An arginine on a strand of the target, a bacterial SnoaL-like polyketide cyclase, lies between acidic side chains of the starting design, a 63-residue helical minibinder. All structures and binding outcomes described here are computed rather than measured.

Target sequence: MKNPSVVLCIAIVSASLAACTQKSGETPDTASTAPAAAPQTAPAASGDAQVEANLKRFDQLDFDAYSLRKDMDLFRRLHCHDVKVVFPDGRVTNGIDAHVDDINNILFNGTPDSRITSHPIAFGSGEWTVATGVLEATFSEPMKLPDGKTLPPTGKQVKMSMATIAKWTDGCIAEEHLFWDNAEYMKQLGLSQ

Starting binder sequence: QETAEEVYEDFMDYAGGYLTEDQREELREAFEDFIEEKGDSASPMYIWFFLQLYAFYLLLNPQ

Predicted structure:
């Protein structure tokens, strides 16, 4: 007897984070705006201005590049060539070429309309940005395995919360941490319970 | 960086119990063929996802 209803519950992903308490040993006391008497500290590039620019770049990345693969040239340009990407389970991909392969093989396989169209929570500090989003997709095409085998599409729609933490260097992402519940992804795709 | 064999063993620890012995053998053969074709170009995350999808395929297409 086949076990069709239960057998598809394989995809348990434990991509939880531990919230680590940060311990500061020395308080860097950046006093407010320096007076004009000494050689003035060059006006700090506003942390807000740097963060605002990088948040706009991250909006471009998800809305104008990633979504439906509208602009993969822009997608590549917004990552540093040697980007480090950390997936929810802690697995690491190094380099923009490998990262593009991952998104094609994982997030667009069977789901050609994969998209993120909003960042309801977005902020940053220094070189870092944090953004939440909702990945939407439809499992409308066969998922391809490299040997030519396929998984048939379920037609189910995905609407799954995600978050991205990115470190920026000179307008490209040098380090990217991705968070989603992969078990929920498989469930919404209709591959598991 | 995690090796392909380490990803395979981690996947088998995690999900191998859902597969019959014949299905685990078929998954091993498919994994070896995949790595031979891709060599070092497959990221650990892609290897994990491949194993996950292939396991679903095997479960949907029992012998």
């Amino acid at each position: 007897m086949k076990n069709p209803s239960v057998v598809l519950c394989i995809a348990i992903v434990s991509a939880s984070l531990a919230a680590c308490t940060q311990k500061s040993g020395e308080t860097p006391d950046t006093a407010s705006t320096a007076p004009a008497a000494a050689p003035q500290t060059a006006p700090a590039a506003s942390g807000d201005a740097q963060v605002e620019a990088n948040l706009k770049r991250f909006d471009q990345l998800d809305f104008d590049a990633y979504s439906l693969r509208k602009d993969m040239d822009l997608f590549r340009r917004l990552h540093c060539h040697d980007v480090k990407v950390v997936f929810p389970d802690g697995r690491v991909t190094n380099g923009i070429d490998a990262h593009v392969d991952d998104i094609n093989n994982i997030l667009f396989n069977g789901t050609p309309d994969s998209r993120i169209t909003s960042h309801p929570i977005a902020f940053g500090s220094g070189e870092w940005t944090v953004a939440t989003g909702v990945l939407e997709a439809t499992f409308s095409e066969p998922m391809k395995l490299p040997d030519g085998k396929t998984l048939p599409p379920t037609g189910k729609q995905v609407k799954m919360s995600m978050a991205t933490i990115a470190k920026w260097t000179d307008g490209c992402i040098a380090e990217e941490h991705l968070f989603w519940d992969n078990a929920e992804y498989m469930k919404q795709l209709g591959l598991s319970q | 960086q995690e090796t392909a064999e380490e990803v395979y063993e981690d996947f088998m620890d995690y999900a191998g119990g859902y597969l019959t012995e014949d299905q685990r053998e078929e998954l091993r053969e498919a994994f070896e063929d995949f790595i031979e074709e891709k060599g070092d170009s497959a990221s650990p995350m892609y290897i994990w996802f491949f194993l996950q999808l292939y396991a679903f395929y095997l479960l949907l297409n029992p012998q």

Each trial alters the parent, meaning the best design so far.

Is Y46N/F50L predicted to favour binding or disfavour it? Neither, it seems, so the parent stays. On binder helix 3, N46 keeps the tyrosine's contact with target N105 and adds hydrogen bonds to D101 and N105, while L50 still rests on target P146. The pose shifts, bringing binder K38 into a salt bridge with target D101 but binder D33 near the like-charged target D147. These effects may cancel.

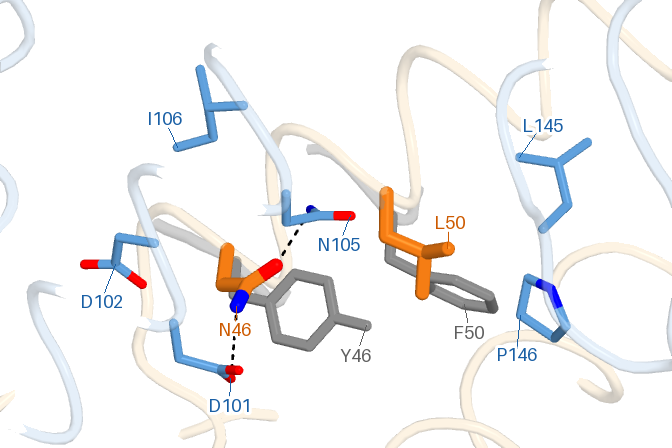
Y46N/F50L, with old side chains gray, new ones orange, and target D101, D102, N105, I106, L145 and P146 blue. Each close-up shows one of several predicted models, with close polar atoms joined by dashes; the discussion ignores those that don't recur across predictions.

Does V7A/F50Y tend to improve or spoil predicted binding? It spoils it badly. Binder position 7, on helix 1, only grazes target R91 either way. Y50 reaches target L145 as well as P146, but binder Y54 loses its hydrogen bond to target D147. The added hydroxyl may unsettle this patch, or alanine may loosen the binder's own packing.

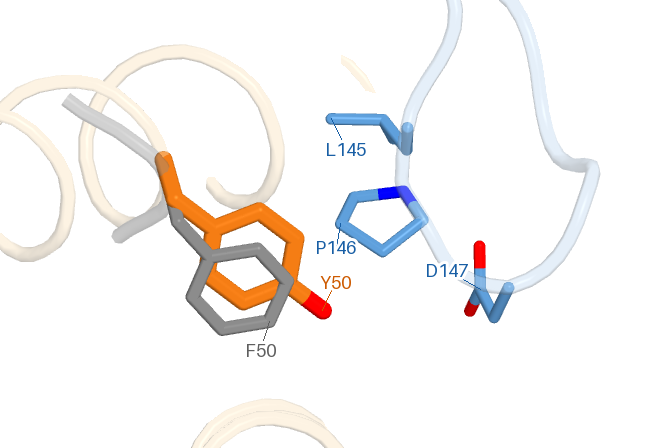
F50Y beside target L145, P146 and D147.

How should E2K/A55V rank against the parent in predicted binding? Far below it. E2, in the binder's opening loop, forms a salt bridge with target R91, and lysine puts a positive charge there instead. Repulsion is a likely cause, though binder Q52 also loses its hydrogen bond to target N182. Position 55 on helix 3 has no lasting target contact before or after, but could act indirectly.

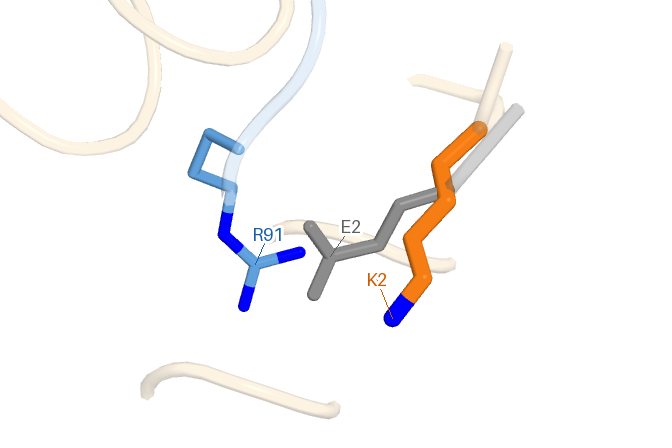
E2K beside target R91.

Is predicted binding increased, decreased or unchanged by E2Q/S43T? Greatly decreased. Q2 meets target R91 through a hydrogen bond in place of the salt bridge. T43, in the loop before helix 3, keeps serine's contacts with target T93 and D102 and adds packing against A98 and D102. With the previous trial, this suggests that the negative charge at binder position 2 matters.

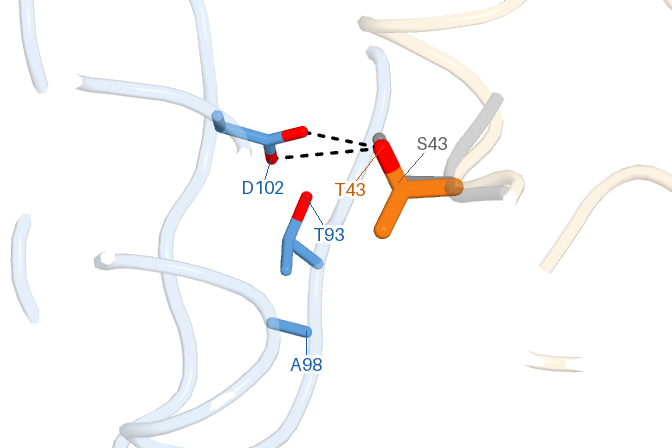
S43T among target T93, A98 and D102.

Is any binding benefit expected from V7L/Y14F? None, as the pair is a predicted liability. On helix 1, L7 presses against target R91 where valine only brushes it, and F14 loses tyrosine's faint contact with target I10. Binder D10 gives up its salt bridge to R91, perhaps because the larger leucine crowds the arginine.

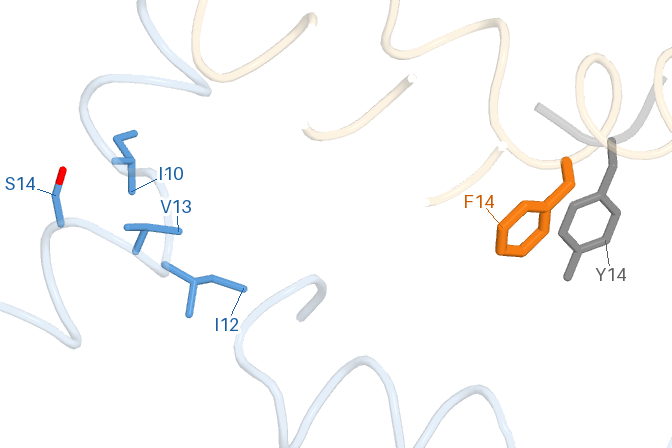
Y14F with target I10, I12, V13 and S14.

What does P44D/F56W do to the modelled strength of the complex? It weakens it greatly. At the start of helix 3, D44 touches target R91 as proline does, without gaining a salt bridge. Further along, W56 keeps target L151, L191 and S192 but loses L8 and M186. The larger ring may fit poorly, or the helix may miss proline's rigidity.

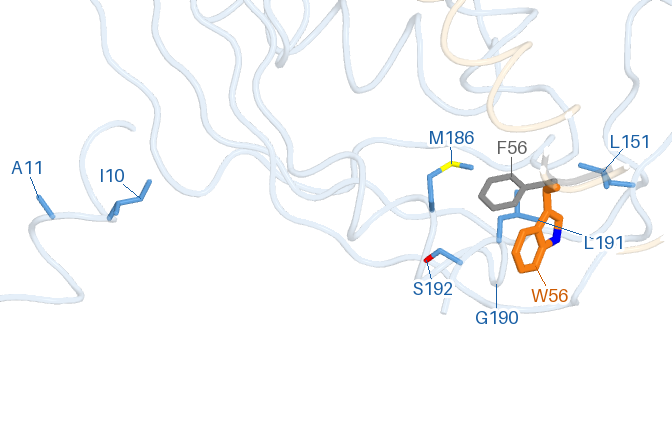
F56W with target I10, A11, L151, M186, G190, L191 and S192.

Does Y14L/Q52F favour predicted binding or disfavour it? It strongly disfavours it. In the parent, Y14 skims target I10, while Q52 on helix 3 hydrogen-bonds to target N182 and lies against M186. Phenylalanine cannot make that bond, but the variant cannot be placed reliably on the target, so this explanation is tentative.

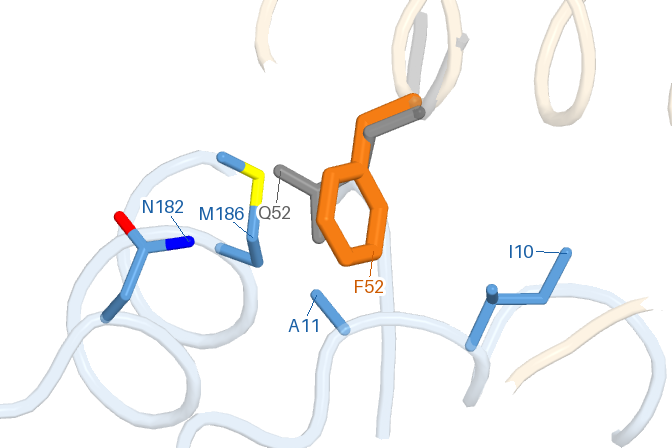
Q52F, laid onto the parent's pose, with target I10, A11, N182 and M186.

Would Y57Q/L59F be expected to improve or spoil binding? To spoil it. Late in helix 3, Q57 keeps target L145 and exchanges K149 for L151, while F59 loses leucine's contact with target V7. Binder Y54 moves its hydrogen bond from target D147 to K149 and stops packing against that lysine. Reduced nonpolar contact may explain the decline.

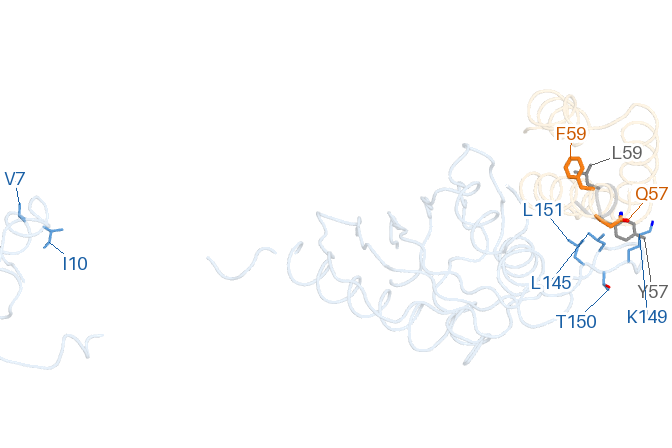
Y57Q/L59F with target V7, I10, L145, K149, T150 and L151.

Where does M45A/F56N rank against the parent in predicted binding? Above it, and it becomes the new parent. Both helix 3 side chains shrink: A45 keeps target F87 but releases I106, and N56 retains only S192 from phenylalanine's largely hydrophobic patch. The binder shifts, setting its K38, W48 and F49 against target P146, D89 and Y185 respectively, though its Q52 loses the hydrogen bond to target N182. Less bulk may let the helix settle better, but neither change can be credited alone.

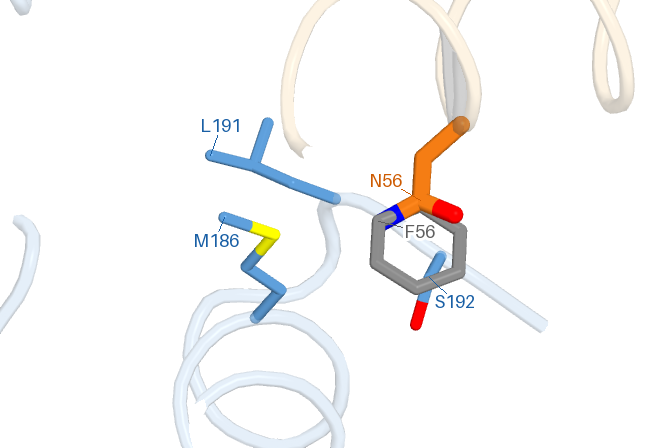
F56N, with the old binder laid onto the new pose, near target M186, L191 and S192.

Does P44W/Y46I leave computed binding increased, decreased or unchanged? Decreased. W44 leaves target R91 for D89 and N182, making a backbone hydrogen bond with D89, and I46 trades target N105 and P146 for F87 and D102. In the shifted pose, binder W48 loses both D89 and R91. The new contacts apparently fail to repay the packing lost around the arginine.

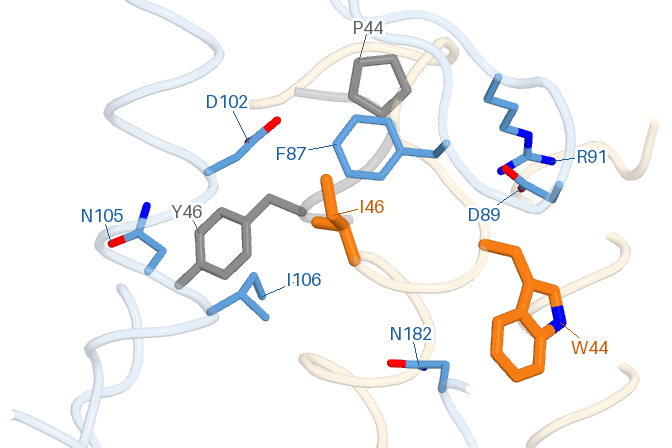
P44W/Y46I with target F87, D89, R91, D102, N105, I106 and N182.

Does V7R/Q52I bring any binding benefit? None, and the predicted cost is large. R7, like valine, scarcely reaches target R91, and I52, like glutamine, lies on target M186. Elsewhere, binder E2, K38 and L60 lose packing against target R91, P146 and Q193 respectively. A positive charge near R91 may be unwelcome, or the branched isoleucine may sit poorly in the helix.

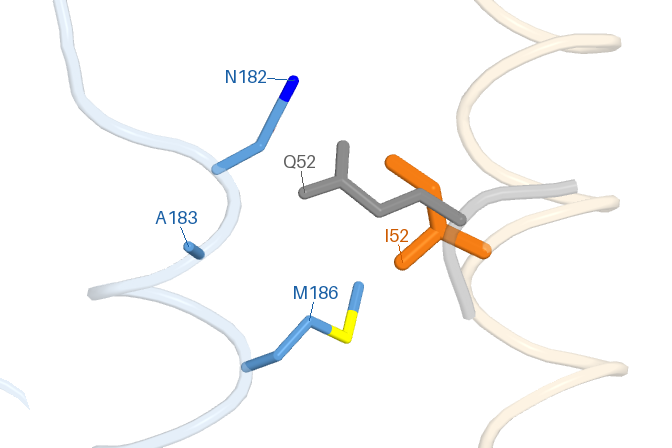
Q52I near target N182, A183 and M186.

What does F11Y/F34L do to the predicted strength of the complex? It strengthens it, and both changes are carried forward. Position 11 on helix 1 stays clear of steady target contact, while L34 on helix 2 keeps phenylalanine's contact with target P146. Binder E37 gains a hydrogen bond to the backbone of target D147, and binder Y46 and Y54 reach target I106 and L145. The helices may have repacked subtly, although the altered residues' own contacts do not explain the gain.

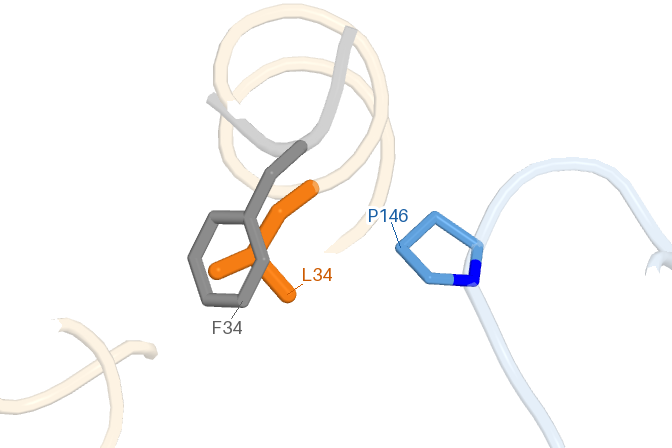
F34L beside target P146.

Is E37D/Q52D expected to favour binding or disfavour it? To disfavour it. On helix 2, D37 loses the hydrogen bond to target D147 and merely brushes P146. D52 only grazes target N182 and M186, whereas glutamine sits against M186. Both side chains are a carbon shorter, so lost reach is a plausible cause.

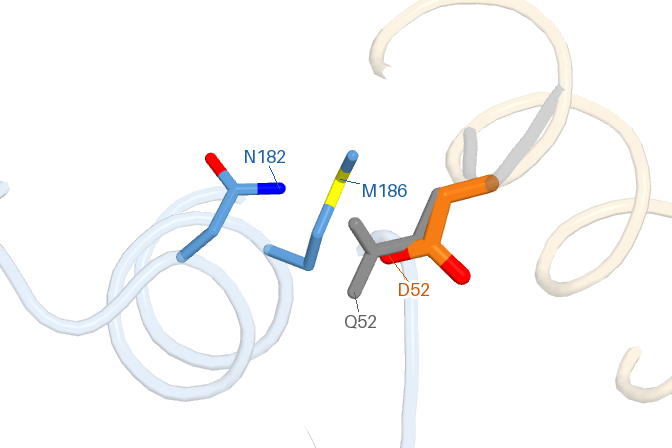
Q52D, with the old binder laid onto the new pose, near target N182 and M186.

Does Q1I/F50S tend to improve or spoil modelled binding? It seems to do neither, and the parent is kept. The binder's first residue remains at the fringe, near target N94, and S50 still touches target P146. Binder E37 loses its hydrogen bond, but binder L34 gains one with P146, backbone to backbone, and binder Y54 also reaches that proline. Neighbours appear able to compensate for the missing ring.

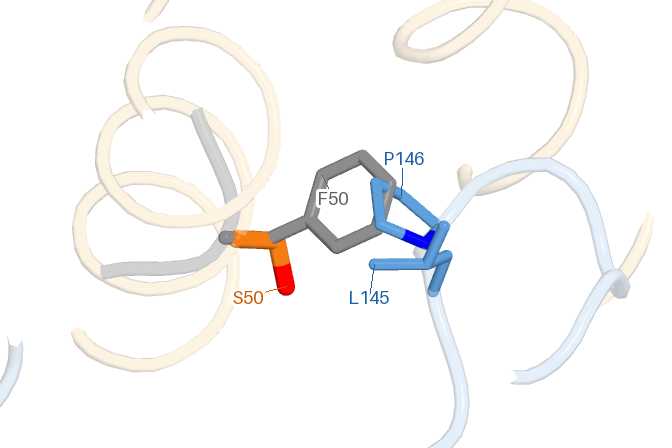
F50S beside target L145 and P146.

How should N56Q/Y57V rank against the parent in predicted binding? Far below it. Binder position 56 still meets target S192, and position 57 still meets target L151, so the contacts do not explain the drop. Glutamine's extra length or valine's weak preference for helices could contribute.

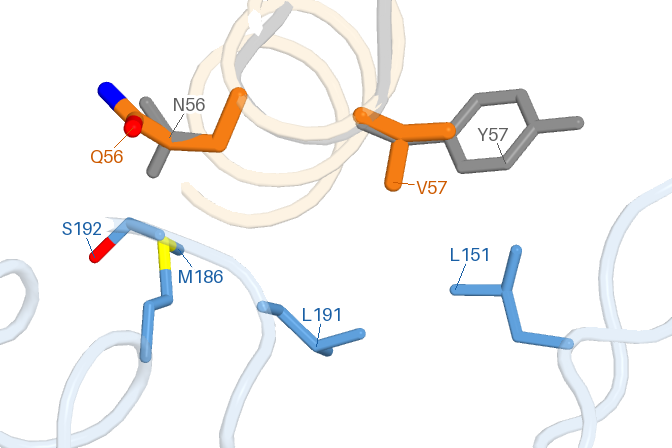
N56Q/Y57V with target L151, M186, L191 and S192.

The best design overall carries F11Y/F34L/M45A/F56N. It ranks far above the start in predicted binding, and its interface is modelled with confidence.

Final binder sequence: QETAEEVYEDYMDYAGGYLTEDQREELREAFEDLIEEKGDSASPAYIWFFLQLYANYLLLNPQ

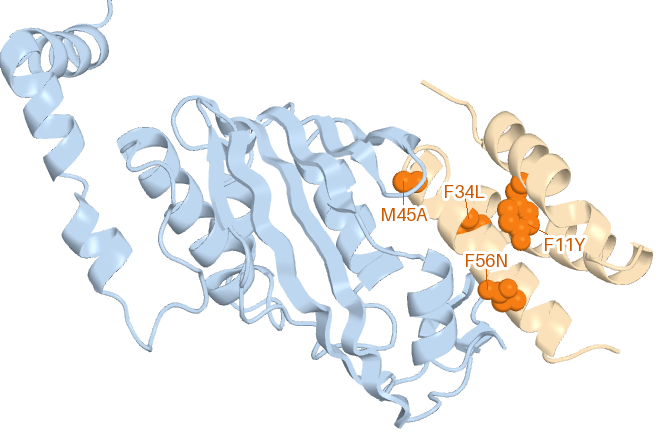
The final complex, with the target pale blue, the binder pale orange and the F11Y/F34L/M45A/F56N side chains as orange spheres.

For this target, the predictions favour a binder that surrounds target R91, with acidic E2 and D10 forming salt bridges and V7, P44 and W48 supplying packing. Large hydrophobic side chains on helix 3 cover the nonpolar surface: Y46 on target I106, F49 on I106, Y185 and M186, L53 on M143, M186 and L191, and Y54 and Y57 on L145 and L151.

Because changes come in pairs, preferences at single binder positions are inferences. The predictions lean towards a small residue at 45, a compact polar one at 56, tyrosine at 11 together with leucine at 34, and the reach of E37 and Q52. Position 50 appears not to need a ring. They argue against removing the acid at 2, enlarging 7 or 56, and replacing P44, Q52 or Y57.